A small helical binder for an IrrE N-terminal-like domain

A tryptophan on a strand is the most distinctive residue of this site on a bacterial IrrE N-terminal-like domain-containing protein. Around it lie leucines, an isoleucine and a tyrosine, with charged helical residues farther out. Every structure and outcome described here is computed, and none has been measured.

Target sequence: MMFGQGPLKGFRVPPLGVADIRRTAMRTREALGLTFPIDLGAFLEKLSTYLITLDVLEDGANGLPTGVEACWIPESLTLCLTEQVYEKACRNDPRSLFTVFHELGHALLGHRRTLNREPVGGAEIKTFEDSEWQANQFAAEILMPVDEIKYRGLRTGDDLADAFGVSTEAARIRVDRLKRRGEM

Starting binder, 93 residues: KKDLLRVLLQAISDSPVIQAVLREHGVSDEDVEEAVVEFIKEQKGKGKSPREIVREFLRAVETDNTLFSRFRDSPAFVNFVAFFLALVLADLD

This is the structural model for those sequences.
Amino acid sequence: MMFGQGPLKGFRVPPLGVADIRRTAMRTREALGLTFPIDLGAFLEKLSTYLITLDVLEDGANGLPTGVEACWIPESLTLCLTEQVYEKACRNDPRSLFTVFHELGHALLGHRRTLNREPVGGAEIKTFEDSEWQANQFAAEILMPVDEIKYRGLRTGDDLADAFGVSTEAARIRVDRLKRRGEM
Amino acid sequence: KKDLLRVLLQAISDSPVIQAVLREHGVSDEDVEEAVVEFIKEQKGKGKSPREIVREFLRAVETDNTLFSRFRDSPAFVNFVAFFLALVLADLD
């Protein structure tokens, strides 16, 4: 019997801790040449340079299921976004930044995808075995890297939000978690 | 100067997800790294474009009796290698 925490959003995957996810995120940051703050619109335009397909789907019944903003299709190396997410990304919306890198987390952590919004039979999934938690952690690690936080001397959620272009809420959560781990 | 092939090989070596898949299939990371390098060399020698090479990798996973086809049902391996392969090839453009 395995216990999960947080909202049940994904399916059970092999467990990964923060250090494992951070290592993958930092290798990805290096490979993509990411600099901060990230220009999300420019990044999405550049996806064809990486030979990865970006597919923007109309809202409604012919696109992604209700409540699903994005997905990753491993068989065709395709990132799917709703029109709403894509339009916000072109305006550098901080939530869209997190949404995009959340989906890339599924890709780079090797998650097999069924639609994220479906419950998994009501069974509890431990946090570190939850595919959605892992993807969220990946996004937090790659968008708000500890080494960059330390290098720039950033201390507050407002500092992180300003430096990385993420939402104040995501930045404050990141700061709280880093402090609990003794990394800030 | 960025050596993206070296970054790819290091990413394979450092990924606990990929290493677990390799152990499950009894394949060393050196064998996979050599196979990826030889695959790129072979496809470029055939005059394939970067996009064609990425497509040929996905096809090799699905249809050929190659080292890669052993991982057909391991999305961790396929996604990781294909993503980083695409990055390496895009840099060469």

In the starting model, the binder's sixth helix lays F83, F84 and L87 against the hydrophobic part of the site. Its first helix runs along the target's R23, R27, E30 and A31, and its fourth reaches the target's L51 and L77. Each step makes one swap in the binder and is compared with the running best.

The first swap, L58P in the fourth helix, ranks about level with the start. The leucine rests on the target's L77, while the proline keeps no lasting contact. That contact seems dispensable here, but removing it gains nothing, and the start remains the running best.

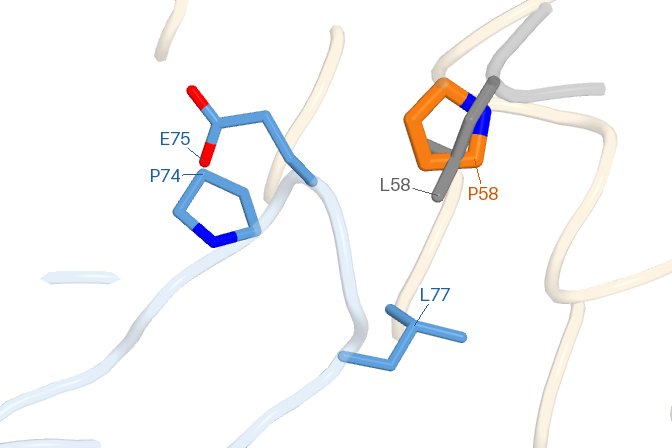
L58P near the target's P74, E75 and L77, with the old side chain in gray, the new one in orange and target residues in blue. Throughout, dashed lines are the polar contacts of just the one model drawn; a bond that most other predictions lack is treated as absent in the text.

P50L, in the same helix, ranks far lower. The proline only grazes the target's L51, yet with leucine the complex can no longer be modelled with confidence. So small a contact hardly explains this. Proline often suits the start of a helix, and its role may be to shape the binder.

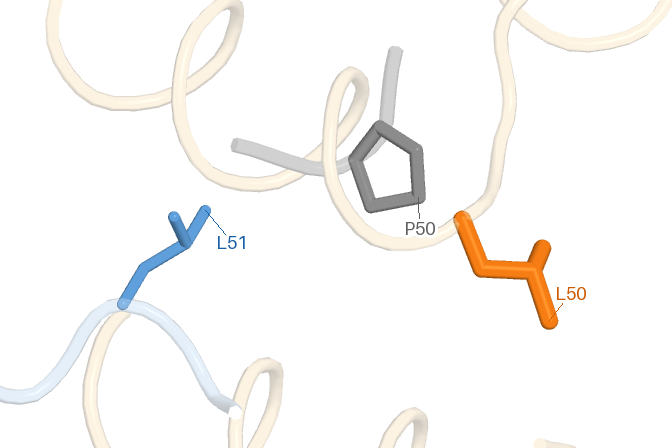
P50L beside the target's L51.

V54A, also in the fourth helix, ranks higher and becomes the running best. Valine brushes the target's L51 and L77, and alanine brushes only L77. Elsewhere, the binder's L58 gains the target's E75, its V78 gains P74, and its A82 moves from L77 to P74. The smaller side chain may let the binder settle against this target loop.

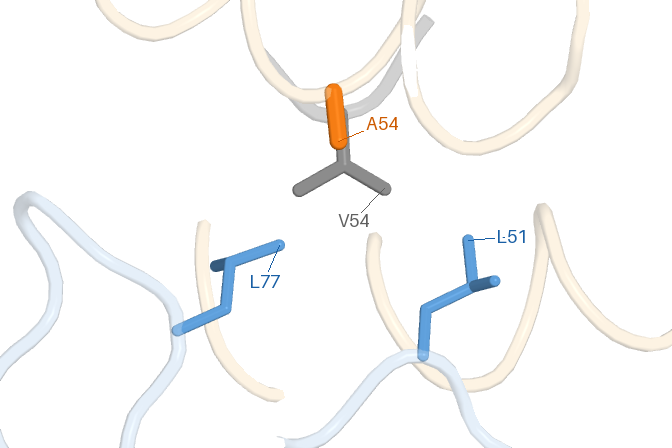
V54A with the target's L51 and L77.

In the first helix, L4F is predicted to be very harmful. Leucine lies against the target's A31, whereas the phenylalanine variant has no reliable placement. A rigid ring may be too bulky for this spot or for the binder's own packing.

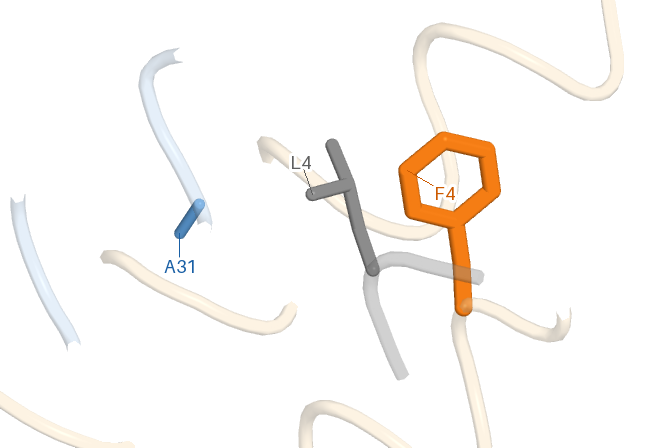
L4F next to the target's A31.

Next comes D91L, near the end of the sixth helix, which ranks far lower. The aspartate has no persistent contact with the target, so no lost contact explains why the leucine variant fails to dock convincingly. Replacing a charge with a hydrophobic group may disturb the binder itself.

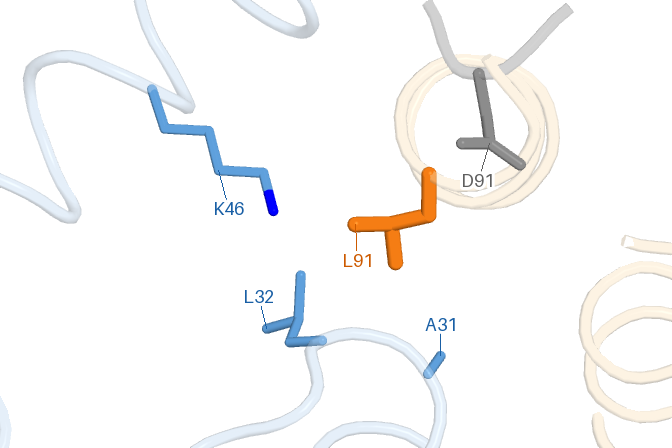
D91L with the target's A31, L32 and K46.

F80V, in the sixth helix, is predicted to be helpful and is carried forward alongside V54A. Both side chains meet the target's L108, so valine supplies that hydrophobic contact with less bulk. The binder's P75 gains the target's G110, while its V17 loses L109. The ring was perhaps more than this space needs.

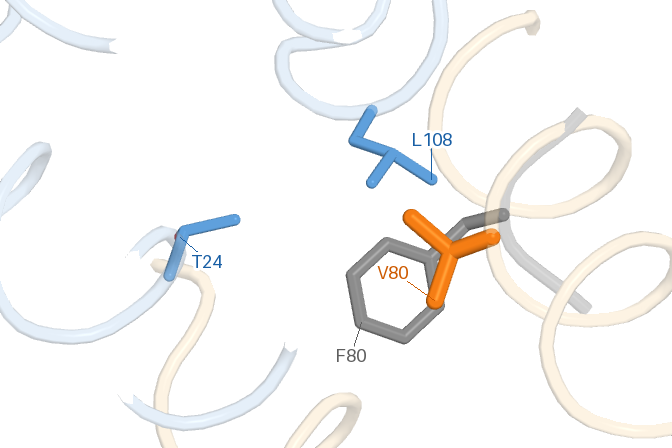
F80V near the target's T24 and L108.

One helical turn along, F84Y ranks far lower. Phenylalanine covers the target's R27, T28 and A31; tyrosine keeps T28 and A31 but trades R27 for L108. The binder's N79 gains the target's P74, but its L4, V7 and L58 lose A31, E30 and E75, respectively. The added hydroxyl may not fit without displacing the neighboring helices.

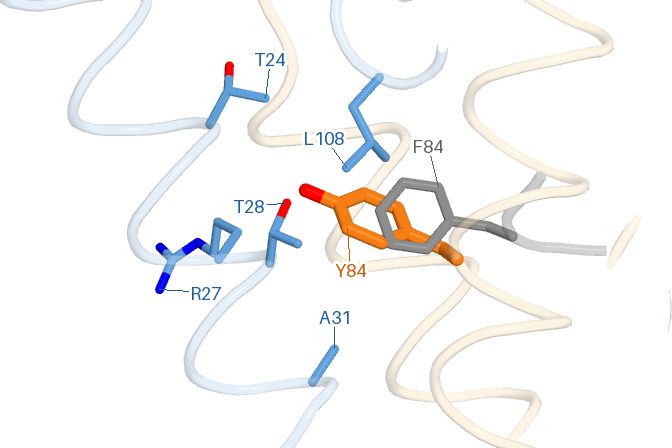
F84Y among the target's T24, R27, T28, A31 and L108.

F84W at the same position is also predicted to be very harmful. Tryptophan retains the target's R27, T28 and A31 and adds L108, and the binder picks up L109, G110 and P74 elsewhere. Yet the binder's L4, V7 and L58 lose the same partners as with tyrosine. This shared pattern suggests that size is the problem, and that added contacts need not repay the disturbance. F84 stays.

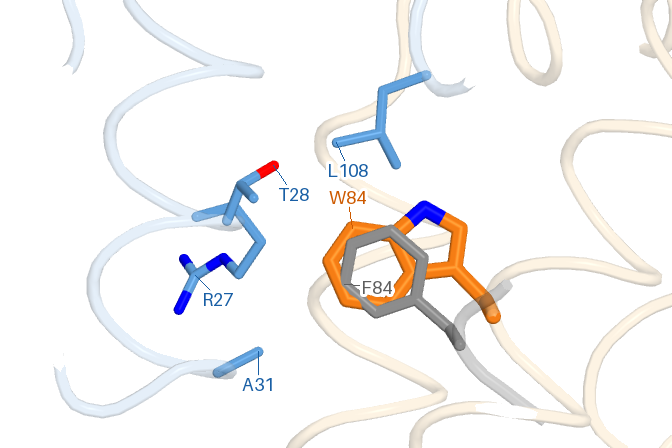
F84W against the target's R27, T28, A31 and L108.

With F83A, the design ranks far lower. The phenylalanine, in the sixth helix, sits among the target's L32, I52, W72, L104 and L108, and without its ring no dependable complex emerges. A methyl group would leave most of this hydrophobic pocket empty, probably removing the main anchor.

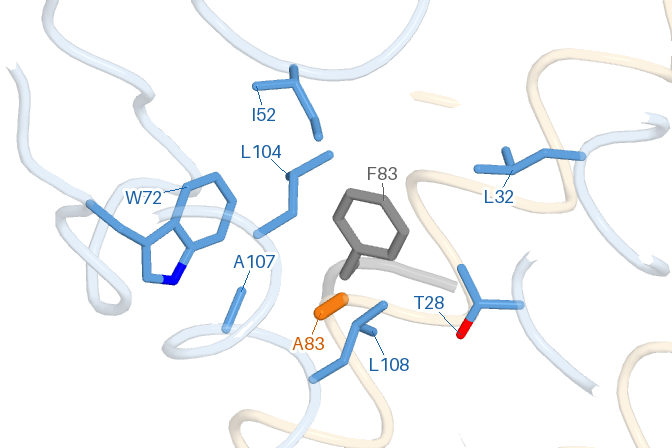
F83A amid the target's T28, L32, I52, W72, L104, A107 and L108.

A turn earlier in that helix, N79V is predicted to do severe harm. Asparagine lies against the target's W72 and A107 and hydrogen bonds to the backbone of A107. Valine's side chain cannot make that bond, and the variant's position becomes uncertain. The polar link plausibly fixes the helix in place, though valine's branching may also fit poorly.

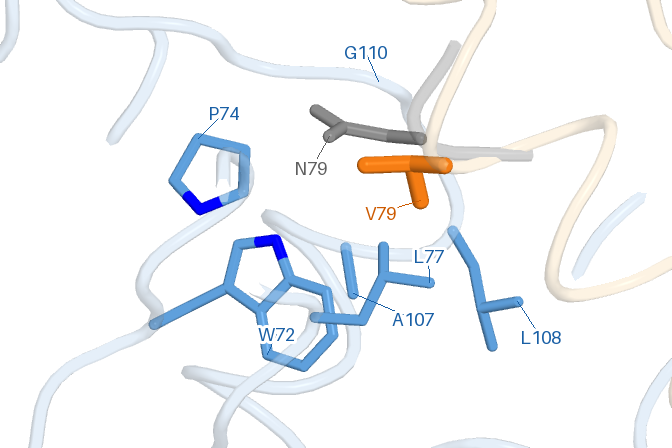
N79V with the target's W72, P74, L77, A107, L108 and G110.

V7I, in the first helix, ranks higher and joins V54A and F80V in the running best. Valine and isoleucine both contact the target's E30 and A31, so the gain involves no new partner. The extra carbon may fill the space more snugly, and isoleucine also tends to suit a helix better.

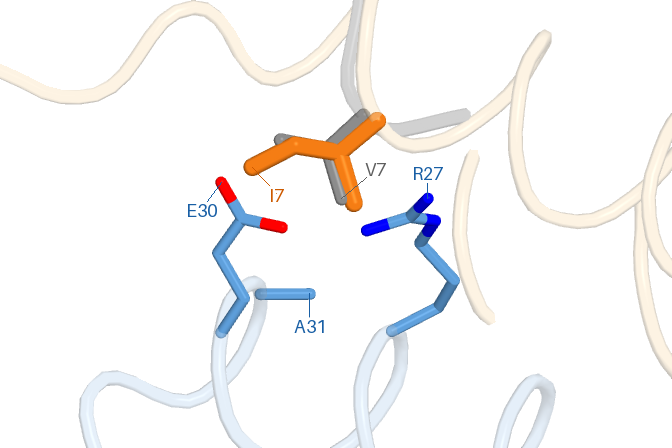
V7I beside the target's R27, E30 and A31.

D91L, now made in the design carrying I7, ranks far lower. As before, the aspartate holds no steady contact, and the leucine variant cannot be placed with confidence. The result recurs, still unexplained by contacts.

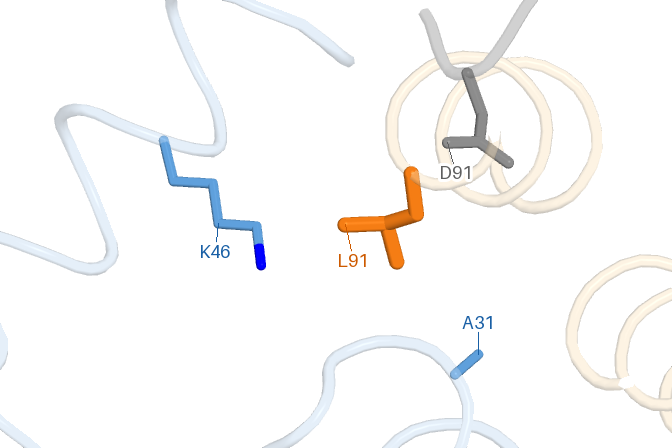
D91L near the target's A31 and K46.

For L87A in the sixth helix, the prediction is strongly harmful. Leucine spans the target's A31, L32 and Y50, but alanine falls short of Y50, and the binder shifts. It gains contacts through D14, V17 and A54 while losing others through L4, L58 and P75. Leucine's reach appears to help hold the binder's orientation.

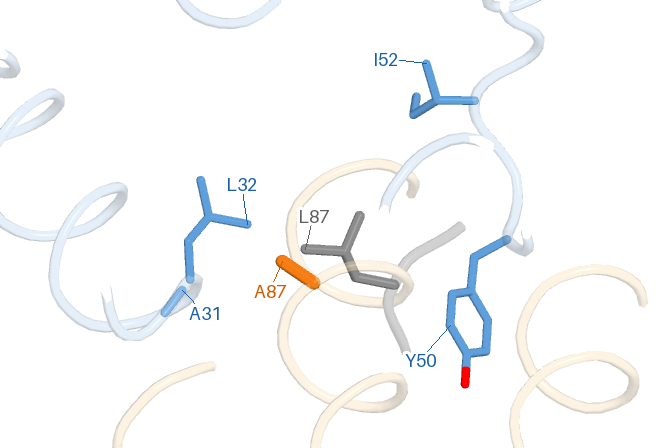
L87A with the target's A31, L32, Y50 and I52.

Returning to position 79, N79V ranks far below the current running best. The asparagine still touches the target's W72 and bonds to the backbone of A107, and valine again yields no trustworthy arrangement. This supports the inference that the amide matters.

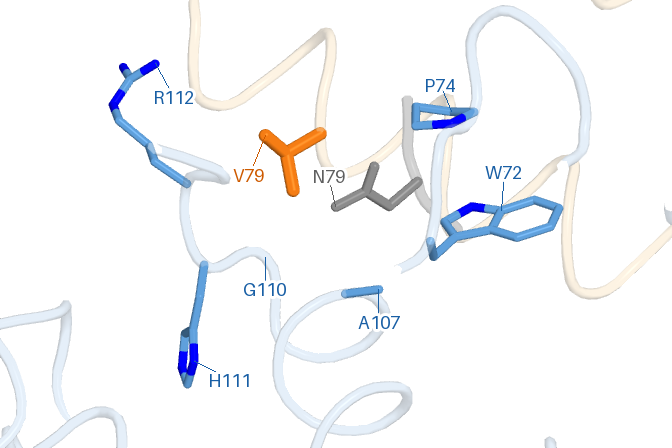
N79V laid onto the earlier design's pose, with the target's W72, P74, A107, G110, H111 and R112.

F83Y is predicted to be very harmful. Phenylalanine occupies the pocket of the target's L32, I52, W72, L104 and L108, while the tyrosine variant finds no convincing fit. Burying a hydroxyl among nonpolar groups is generally costly. Together with F83A, this suggests that the pocket needs both a filling side chain and a nonpolar tip.

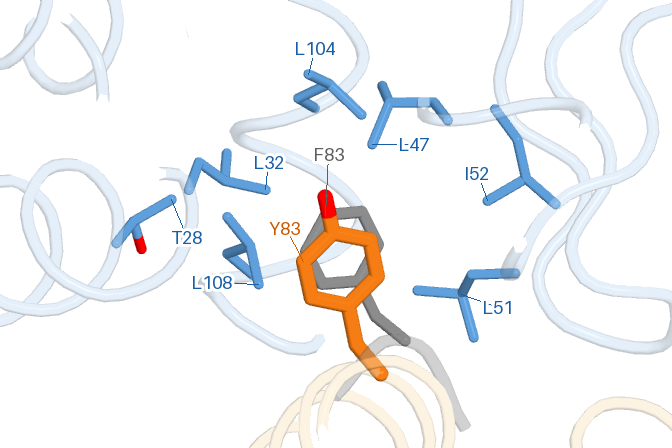
F83Y among the target's T28, L32, L47, L51, I52, L104 and L108.

The best design overall carries V7I, V54A and F80V. It ranks far higher than the start, and its interface is predicted with confidence.

Final binder: KKDLLRILLQAISDSPVIQAVLREHGVSDEDVEEAVVEFIKEQKGKGKSPREIAREFLRAVETDNTLFSRFRDSPAFVNVVAFFLALVLADLD

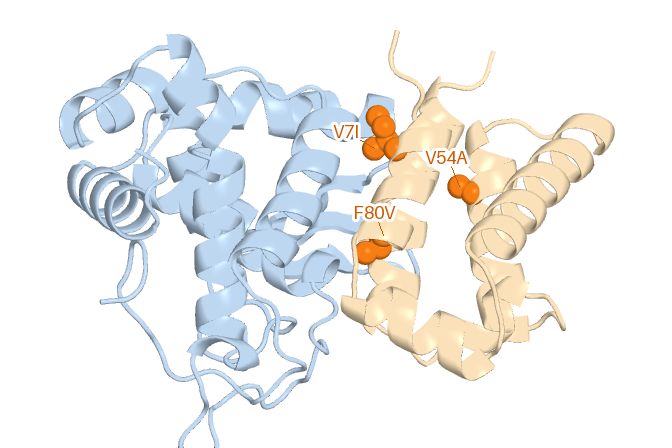
The final complex, with the target in pale blue, the binder in pale orange and the side chains that differ from the start as orange spheres.

Against this target, the predictions favor an interface carried by the binder's sixth helix. They call for phenylalanine at 83 in the pocket beside the target's W72, phenylalanine at 84 over its R27, T28 and A31, leucine at 87 reaching its Y50, and asparagine at 79 bonding to its A107 backbone. Around these, they favor modest aliphatic side chains on the binder: valine at 80, alanine at 54, isoleucine at 7 and leucine at 4. The final model also has salt bridges from the binder's D14 and R6 to the target's R27 and E30, though no swap tests them.

The changes the predictions disfavor in the binder are larger rings at 84, a hydroxyl at 83, shrinking 83 or 87 to alanine, valine at 79 and phenylalanine at 4. They also favor keeping its P50 and D91 over leucine, even though these residues make little or no contact with the target.